The target was a type II toxin-antitoxin system RelE/ParE family toxin from Streptomycetaceae.

Target sequence: MTAEWYILLEEDTRETRRAEGVELRLHRWTLVATQHIDGDEAQAAAAAEKLALRHAPAVLARHARPGDTPARHAFLTQDGGWVVLVKQRHRECHIRVTTARLIHTQEEKEAPPKSFKEKLRSALEDPQPPEPASRPWKPGGET

Starting nanobody, numbered sequentially rather than by an antibody scheme: EVQLVESGGGLVQAGGSLRLSCVASGIGAGFLTAAWYRQPPGNERDWVATIGYRKTEYADSVKGRFTVSRDNAKNTLYLQMNSLEPEDTATYYCWDGSDNIWGQGTLVTVSS

Every structure and binding effect described here was computed, not measured.

## Round 1

With Thr33 to Tyr, Arg54 to Asp and Gly97 to Ser, the nanobody was predicted to bind worse. In CDR1, Tyr33 touched more of the target but gave up threonine's hydrogen bond to the target's Ala56 backbone. In CDR3, Ser97 kept glycine's backbone bond to that alanine, while Asp54 in CDR2 found no steady partner. The pose shifted, weakening framework packing.

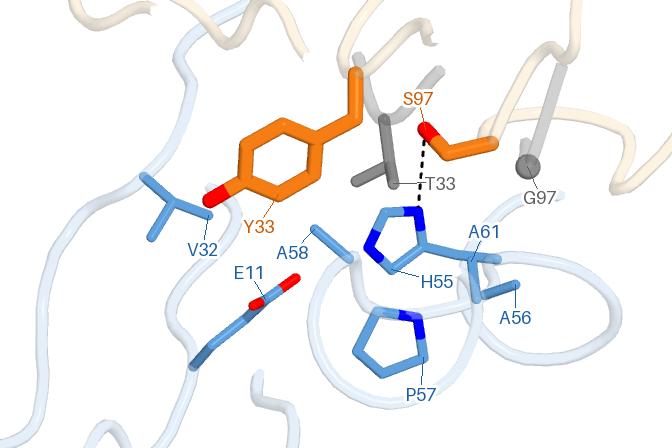
Thr33 to Tyr and Gly97 to Ser near target His55, Ala56 and Ala58, with old side chains gray, new ones orange and target residues blue. Dashes in these pictures mark polar contacts in a single prediction; a bond that most other predictions lack is treated as absent in the text.

## Round 2

Thr33 to Ser with Gly97 to Arg was strongly affinity-reducing in the prediction, leaving no reliable pose. Both original residues had hydrogen-bonded to the target's Ala56 backbone, where arginine may have been too bulky.

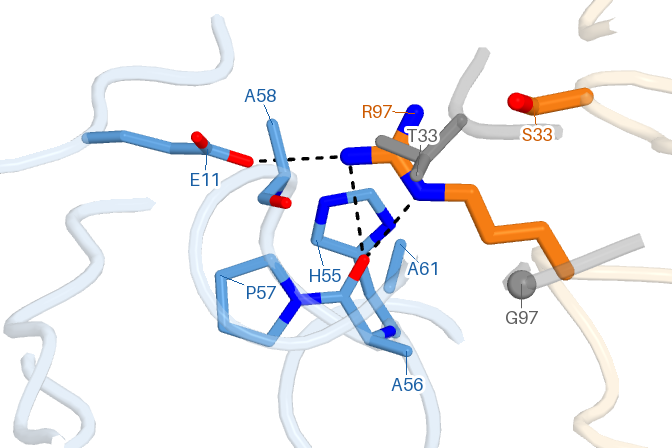
Gly97 to Arg and Thr33 to Ser near target Ala56 and Ala58.

## Round 3

With Tyr53 to Phe, Gly97 to Leu and Asp99 to Ser, the modelled complex seemed far looser. No convincing pose emerged, but serine could not have kept the salt bridges from CDR3's Asp99 to target Lys50 and Arg54.

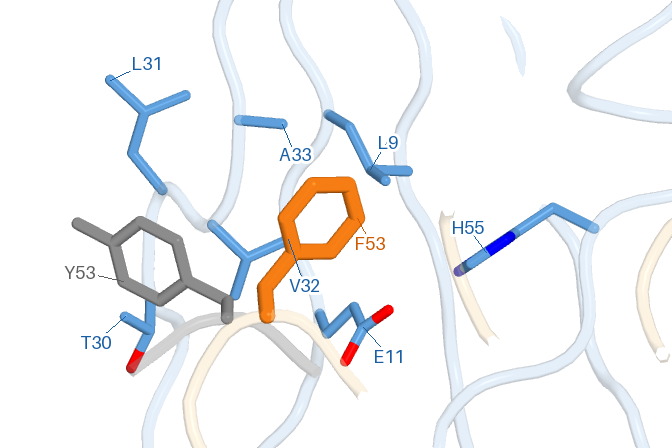
Tyr53 to Phe near target Val32 and Ala33.

## Round 4

In the variant combining Tyr53 to Phe, Gly97 to Asp and Asp99 to Leu, predicted recognition was much poorer. Position 99 again lost its charge, though without a dependable pose no single replacement could be blamed.

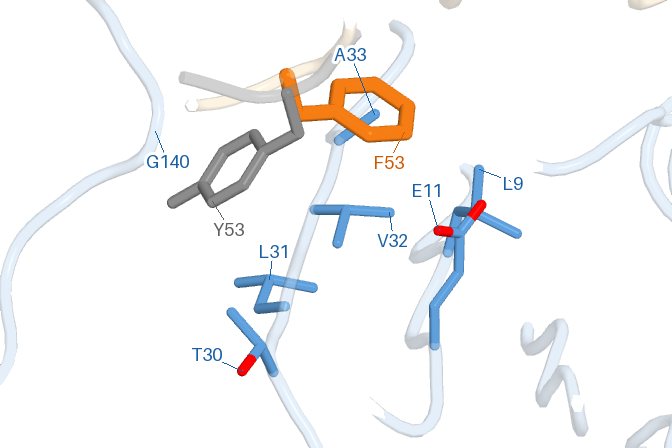
Tyr53 to Phe near target Val32, with the variant laid onto the earlier pose.

## Round 5

Tyr53 to Trp left predicted affinity about unchanged. This CDR2 tyrosine had rested against Val32 in a target strand, and the larger ring also reached Ala33, to no evident benefit. The starting design remained the running best.

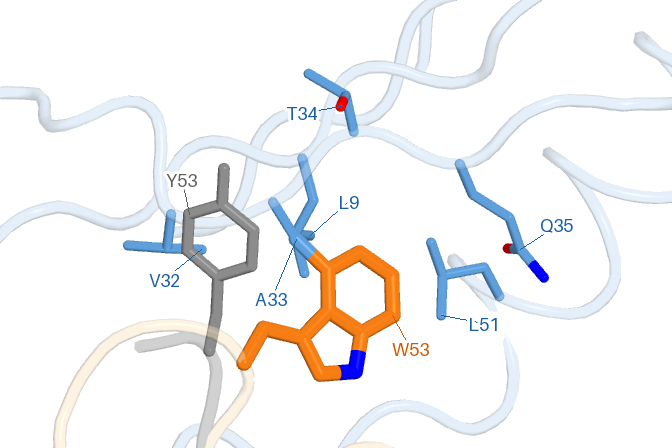
Tyr53 to Trp near target Val32 and Ala33, with the old binder laid onto the new pose.

## Round 6

Following Leu32 to Ile, Tyr53 to Gln and Arg54 to Trp, the complex showed improved predicted binding, and all three were carried forward. Ile32 kept leucine's contact with target Leu51 and added Gln35. Gln53 hydrogen-bonded to the backbone and side chain of target Thr34. Trp54, replacing an arginine that only grazed the target, lay across its Leu31, Val32 and Ala33.

The pose shifted, and the binder's Glu57 gained a salt bridge to target Arg62. Polar pairing beside hydrophobic cover plausibly suited this strand, though the contributions could not be separated.

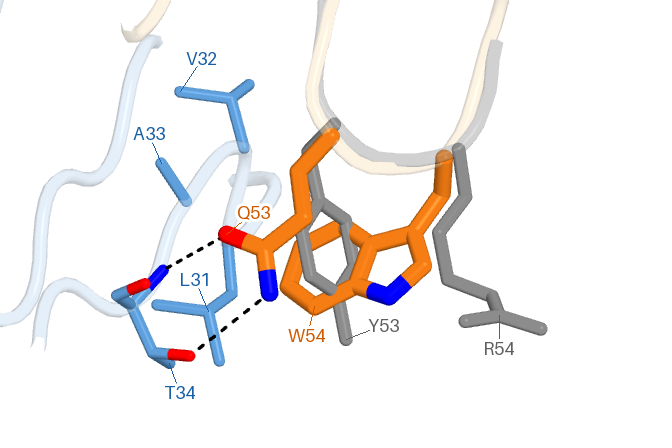
Tyr53 to Gln and Arg54 to Trp along target Leu31 to Thr34, with the old binder laid onto the new pose.

## Round 7

As for Gly28 to Arg, the binder was expected to bind about as well as before. The CDR1 glycine's backbone bond to target Lys50 disappeared and arginine made no lasting contact, suggesting a peripheral position. Glycine stayed.

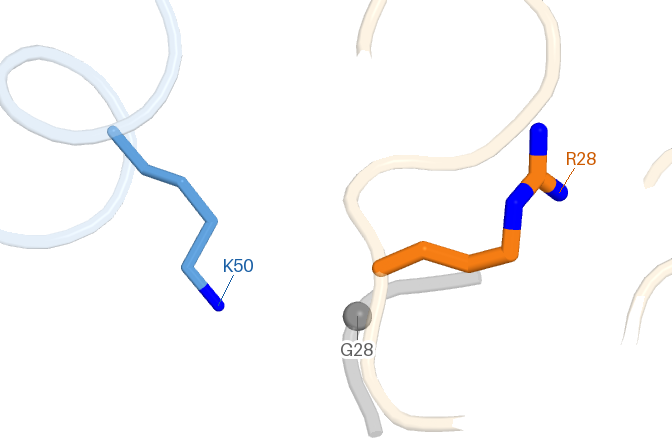
Gly28 to Arg near target Lys50.

## Round 8

Asn100 to Gln was predicted to enhance affinity and joined the running best. In CDR3, asparagine had packed against target Ala56. Glutamine, one methylene longer, also reached Pro70 and hydrogen-bonded to the target's Arg54 backbone. Framework Tyr37 gained bonds to the backbone of target His63 and Ala64, so the extra reach may have helped seat the whole binder.

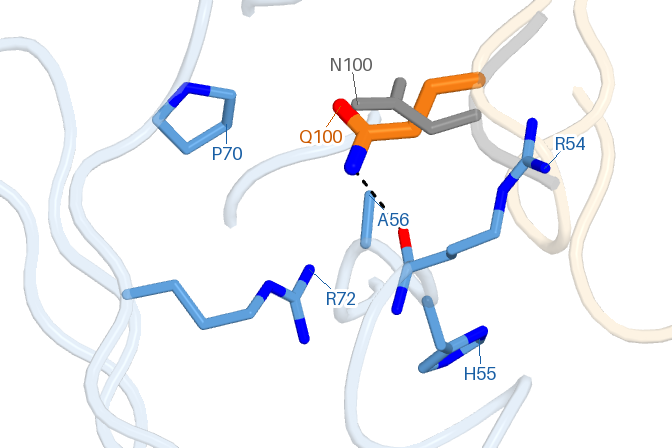
Asn100 to Gln near target Arg54, Ala56 and Pro70.

## Round 9

With Thr50 to Arg, Gln53 to Glu and Gly97 to Leu, the computed complex seemed much more loosely bound and had no trustworthy pose. CDR2's Thr50 had lain near target Arg62, which might repel another arginine, and glutamate lacked Gln53's hydrogen-bond donor. Crowding at position 97 was also possible.

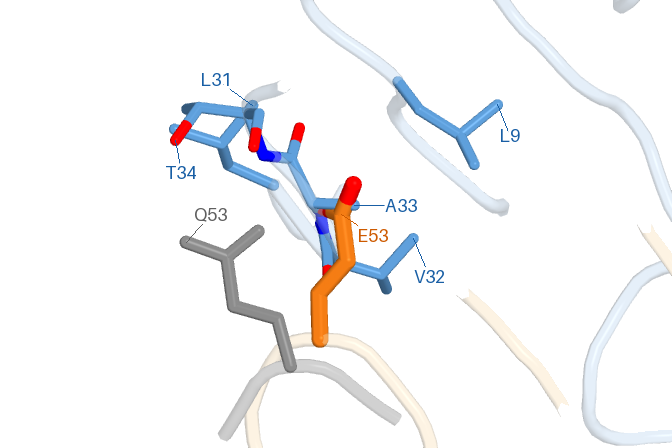
Gln53 to Glu near target Ala33 and Thr34, with the variant laid onto the earlier pose.

## Round 10

In the variant carrying Gly28 to Asp, Ile32 to Phe and Gly97 to Ile, predicted recognition was far poorer. The binder could not be placed reliably, perhaps because larger side chains now faced target Leu51 and Ala56.

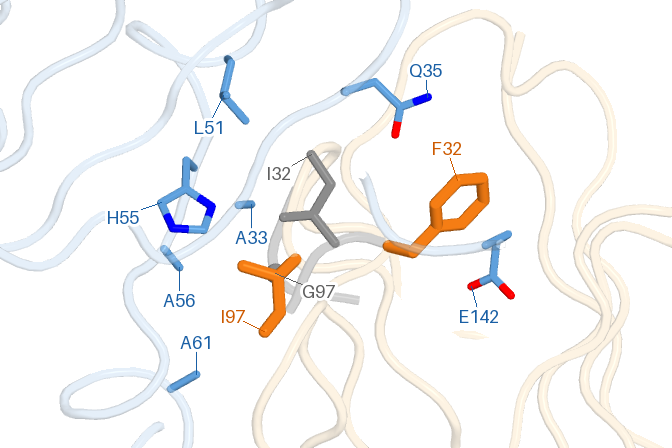
Gly97 to Ile and Ile32 to Phe near target Ala56, Gln35 and Leu51.

## Round 11

Gln53 to Thr sharply lowered predicted affinity. Threonine bonded to the target's Val32 backbone instead of Thr34, the binder's Trp54 lost target Ala33, and Tyr37 lost backbone bonds. This pose apparently needed glutamine's reach, and polarity alone was not enough.

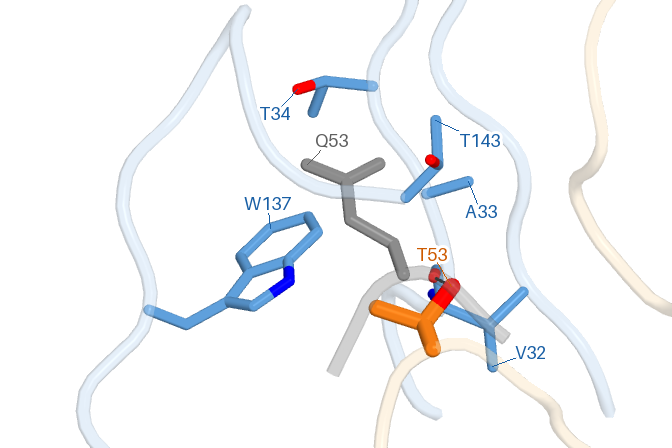
Gln53 to Thr near target Val32, Ala33 and Thr34.

## Round 12

Following Gly97 to Asn and Asp99 to Pro, the modelled complex showed severely impaired binding. Asn97 added hydrogen bonds and packing at target His55 and Ala56, but proline forfeited the salt bridges to target Lys50 and Arg54. Tyr37 also lost its hold on target His63 and Ala64. The local gains evidently did not compensate.

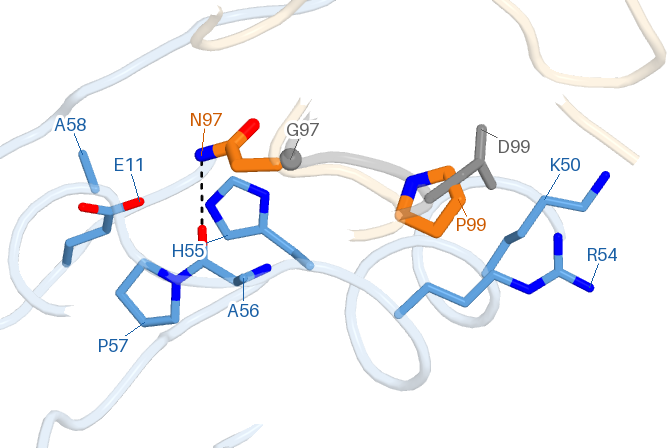
Gly97 to Asn and Asp99 to Pro near target Lys50, Arg54, His55 and Ala56.

## Round 13

As for Ile32 to Asp with Gln100 to Val, predicted binding ended up far worse, with no credible pose. Aspartate would have put a charge against the target's hydrophobic Leu51, and valine could not reproduce glutamine's side-chain hydrogen bonding.

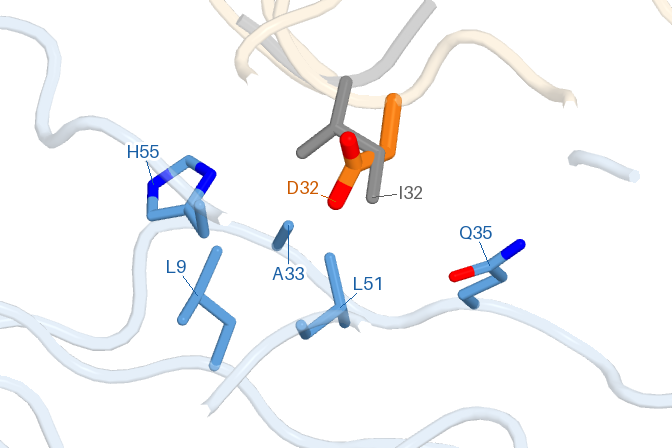
Ile32 to Asp near target Gln35 and Leu51.

## Round 14

Glu57 to Asp with Asp99 to Arg was computed to reduce affinity. In CDR2, Asp57 only brushed target Arg62, as glutamate had in the running best. Arg99 lost both salt bridges, as expected for a positive charge facing target Lys50 and Arg54, and Tyr37 shed backbone bonds.

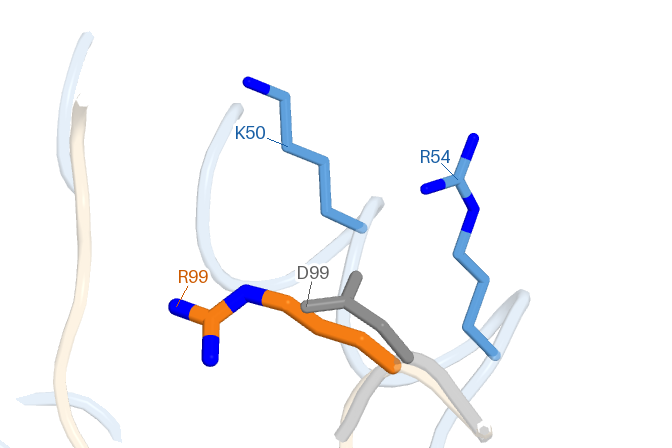
Asp99 to Arg near target Lys50 and Arg54.

## Round 15

With Ile32 to His, Gly97 to Trp and Gln100 to Glu, the complex seemed far looser in the prediction. No reliable pose was available to explain why, though tryptophan was a large addition where glycine had met the target's backbone.

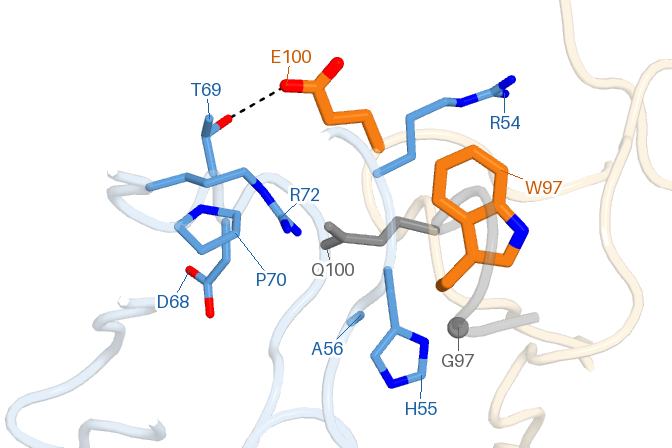
Gly97 to Trp and Gln100 to Glu near target Arg54, Ala56 and Pro70.

## Round 16

In the variant with Thr33 to Leu and Lys55 to Ser, predicted recognition was better, and both replacements were kept. Thr33 had by now only skimmed target His55, Ala58 and Ala61, whereas leucine packed against all three, plausibly filling a shallow nonpolar gap. CDR2 position 55 had no steady contact before or after, though an indirect effect remained possible. The binder's Glu1 gained a salt bridge to target Arg54, and its Trp54 reached target Lys138 and Pro139.

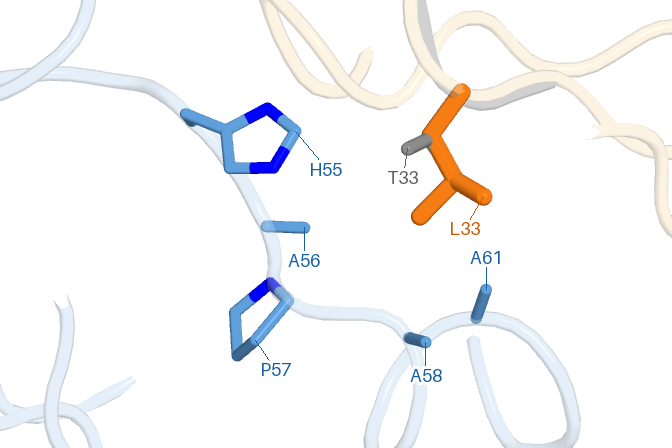
Thr33 to Leu near target His55, Ala58 and Ala61.

## Round 17

Gly97 to Leu, on its own, greatly lowered predicted affinity. The backbone bond to target Ala56 survived, but Leu97 took over target Ala58 and Ala61 from the binder's Leu33, and Glu1 lost its salt bridge. A side chain here seemed to disturb its neighbours, consistent with every variant lacking this glycine having fared worse.

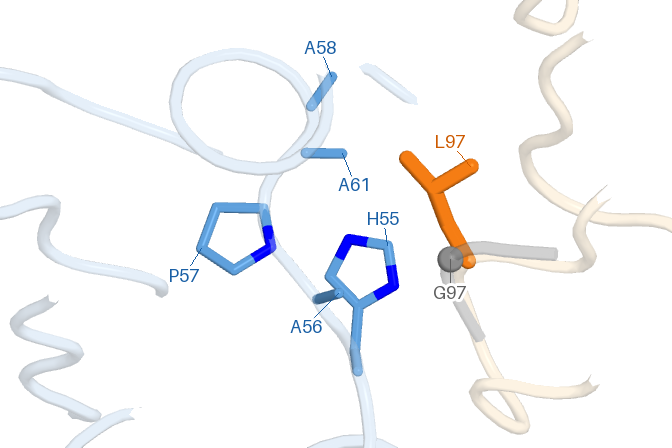
Gly97 to Leu near target Ala56, Ala58 and Ala61.

## Round 18

Following Ile32 to Tyr and Thr50 to Ser, the complex showed impaired predicted binding. Tyr32 kept the packing against target Leu51 and hydrogen-bonded to Gln35, while Ser50 lost threonine's faint contact with target Ala61 and Arg62. Tyr37 and Trp54 also lost some target contact, but these small changes did not clearly explain the decline.

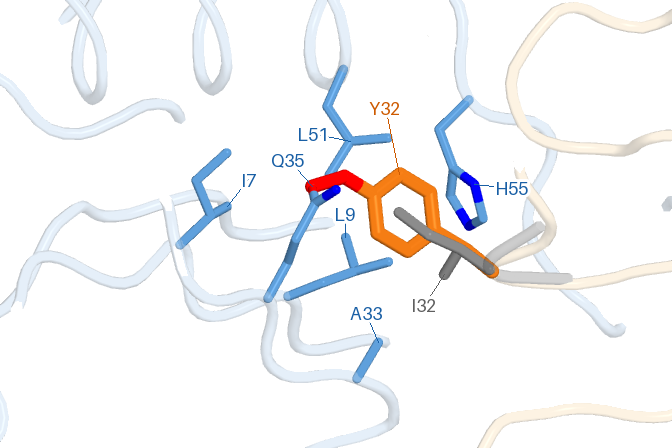
Ile32 to Tyr near target Gln35 and Leu51.

## The final design and what the target wants

The best design came from round 16, with a confidently modelled interface and far better predicted binding than the start. It carried Leu32 to Ile, Thr33 to Leu, Tyr53 to Gln, Arg54 to Trp, Lys55 to Ser and Asn100 to Gln.

Final sequence: EVQLVESGGGLVQAGGSLRLSCVASGIGAGFILAAWYRQPPGNERDWVATIGQWSTEYADSVKGRFTVSRDNAKNTLYLQMNSLEPEDTATYYCWDGSDQIWGQGTLVTVSS

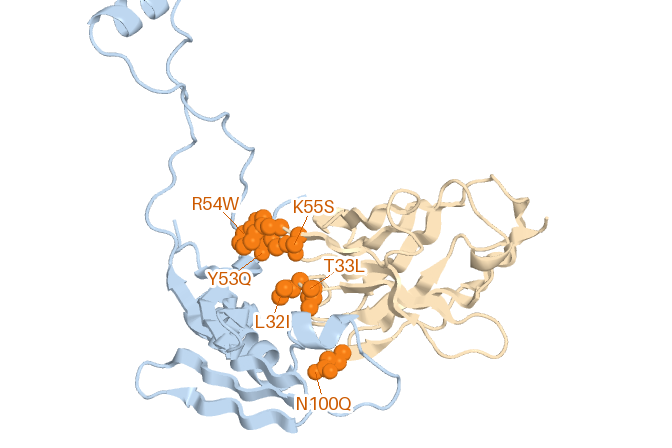
The final complex, with the target pale blue, the binder pale orange and side chains that differ from the start as orange spheres.

The predictions favored aliphatic side chains in CDR1, with Ile32 against target Leu51 and Leu33 over target His55, Ala58 and Ala61. Along the target's strand, they favored the binder's Gln53 bonding to Thr34 and its Trp54 covering the adjacent residues. In CDR3, they favored Gly97 against the target's Ala56 backbone, acidic Asp99 facing target Lys50 and Arg54, and the long amide of Gln100. Framework Tyr37, Arg45, Trp47 and Trp102, never varied, held the target from Ala61 to Pro66.

The clearest things to avoid were a side chain at binder position 97 and a shortened one at 53. Removing the charge at 99, or putting a ring or charge at 32, was also disfavored, though only tested alongside other replacements.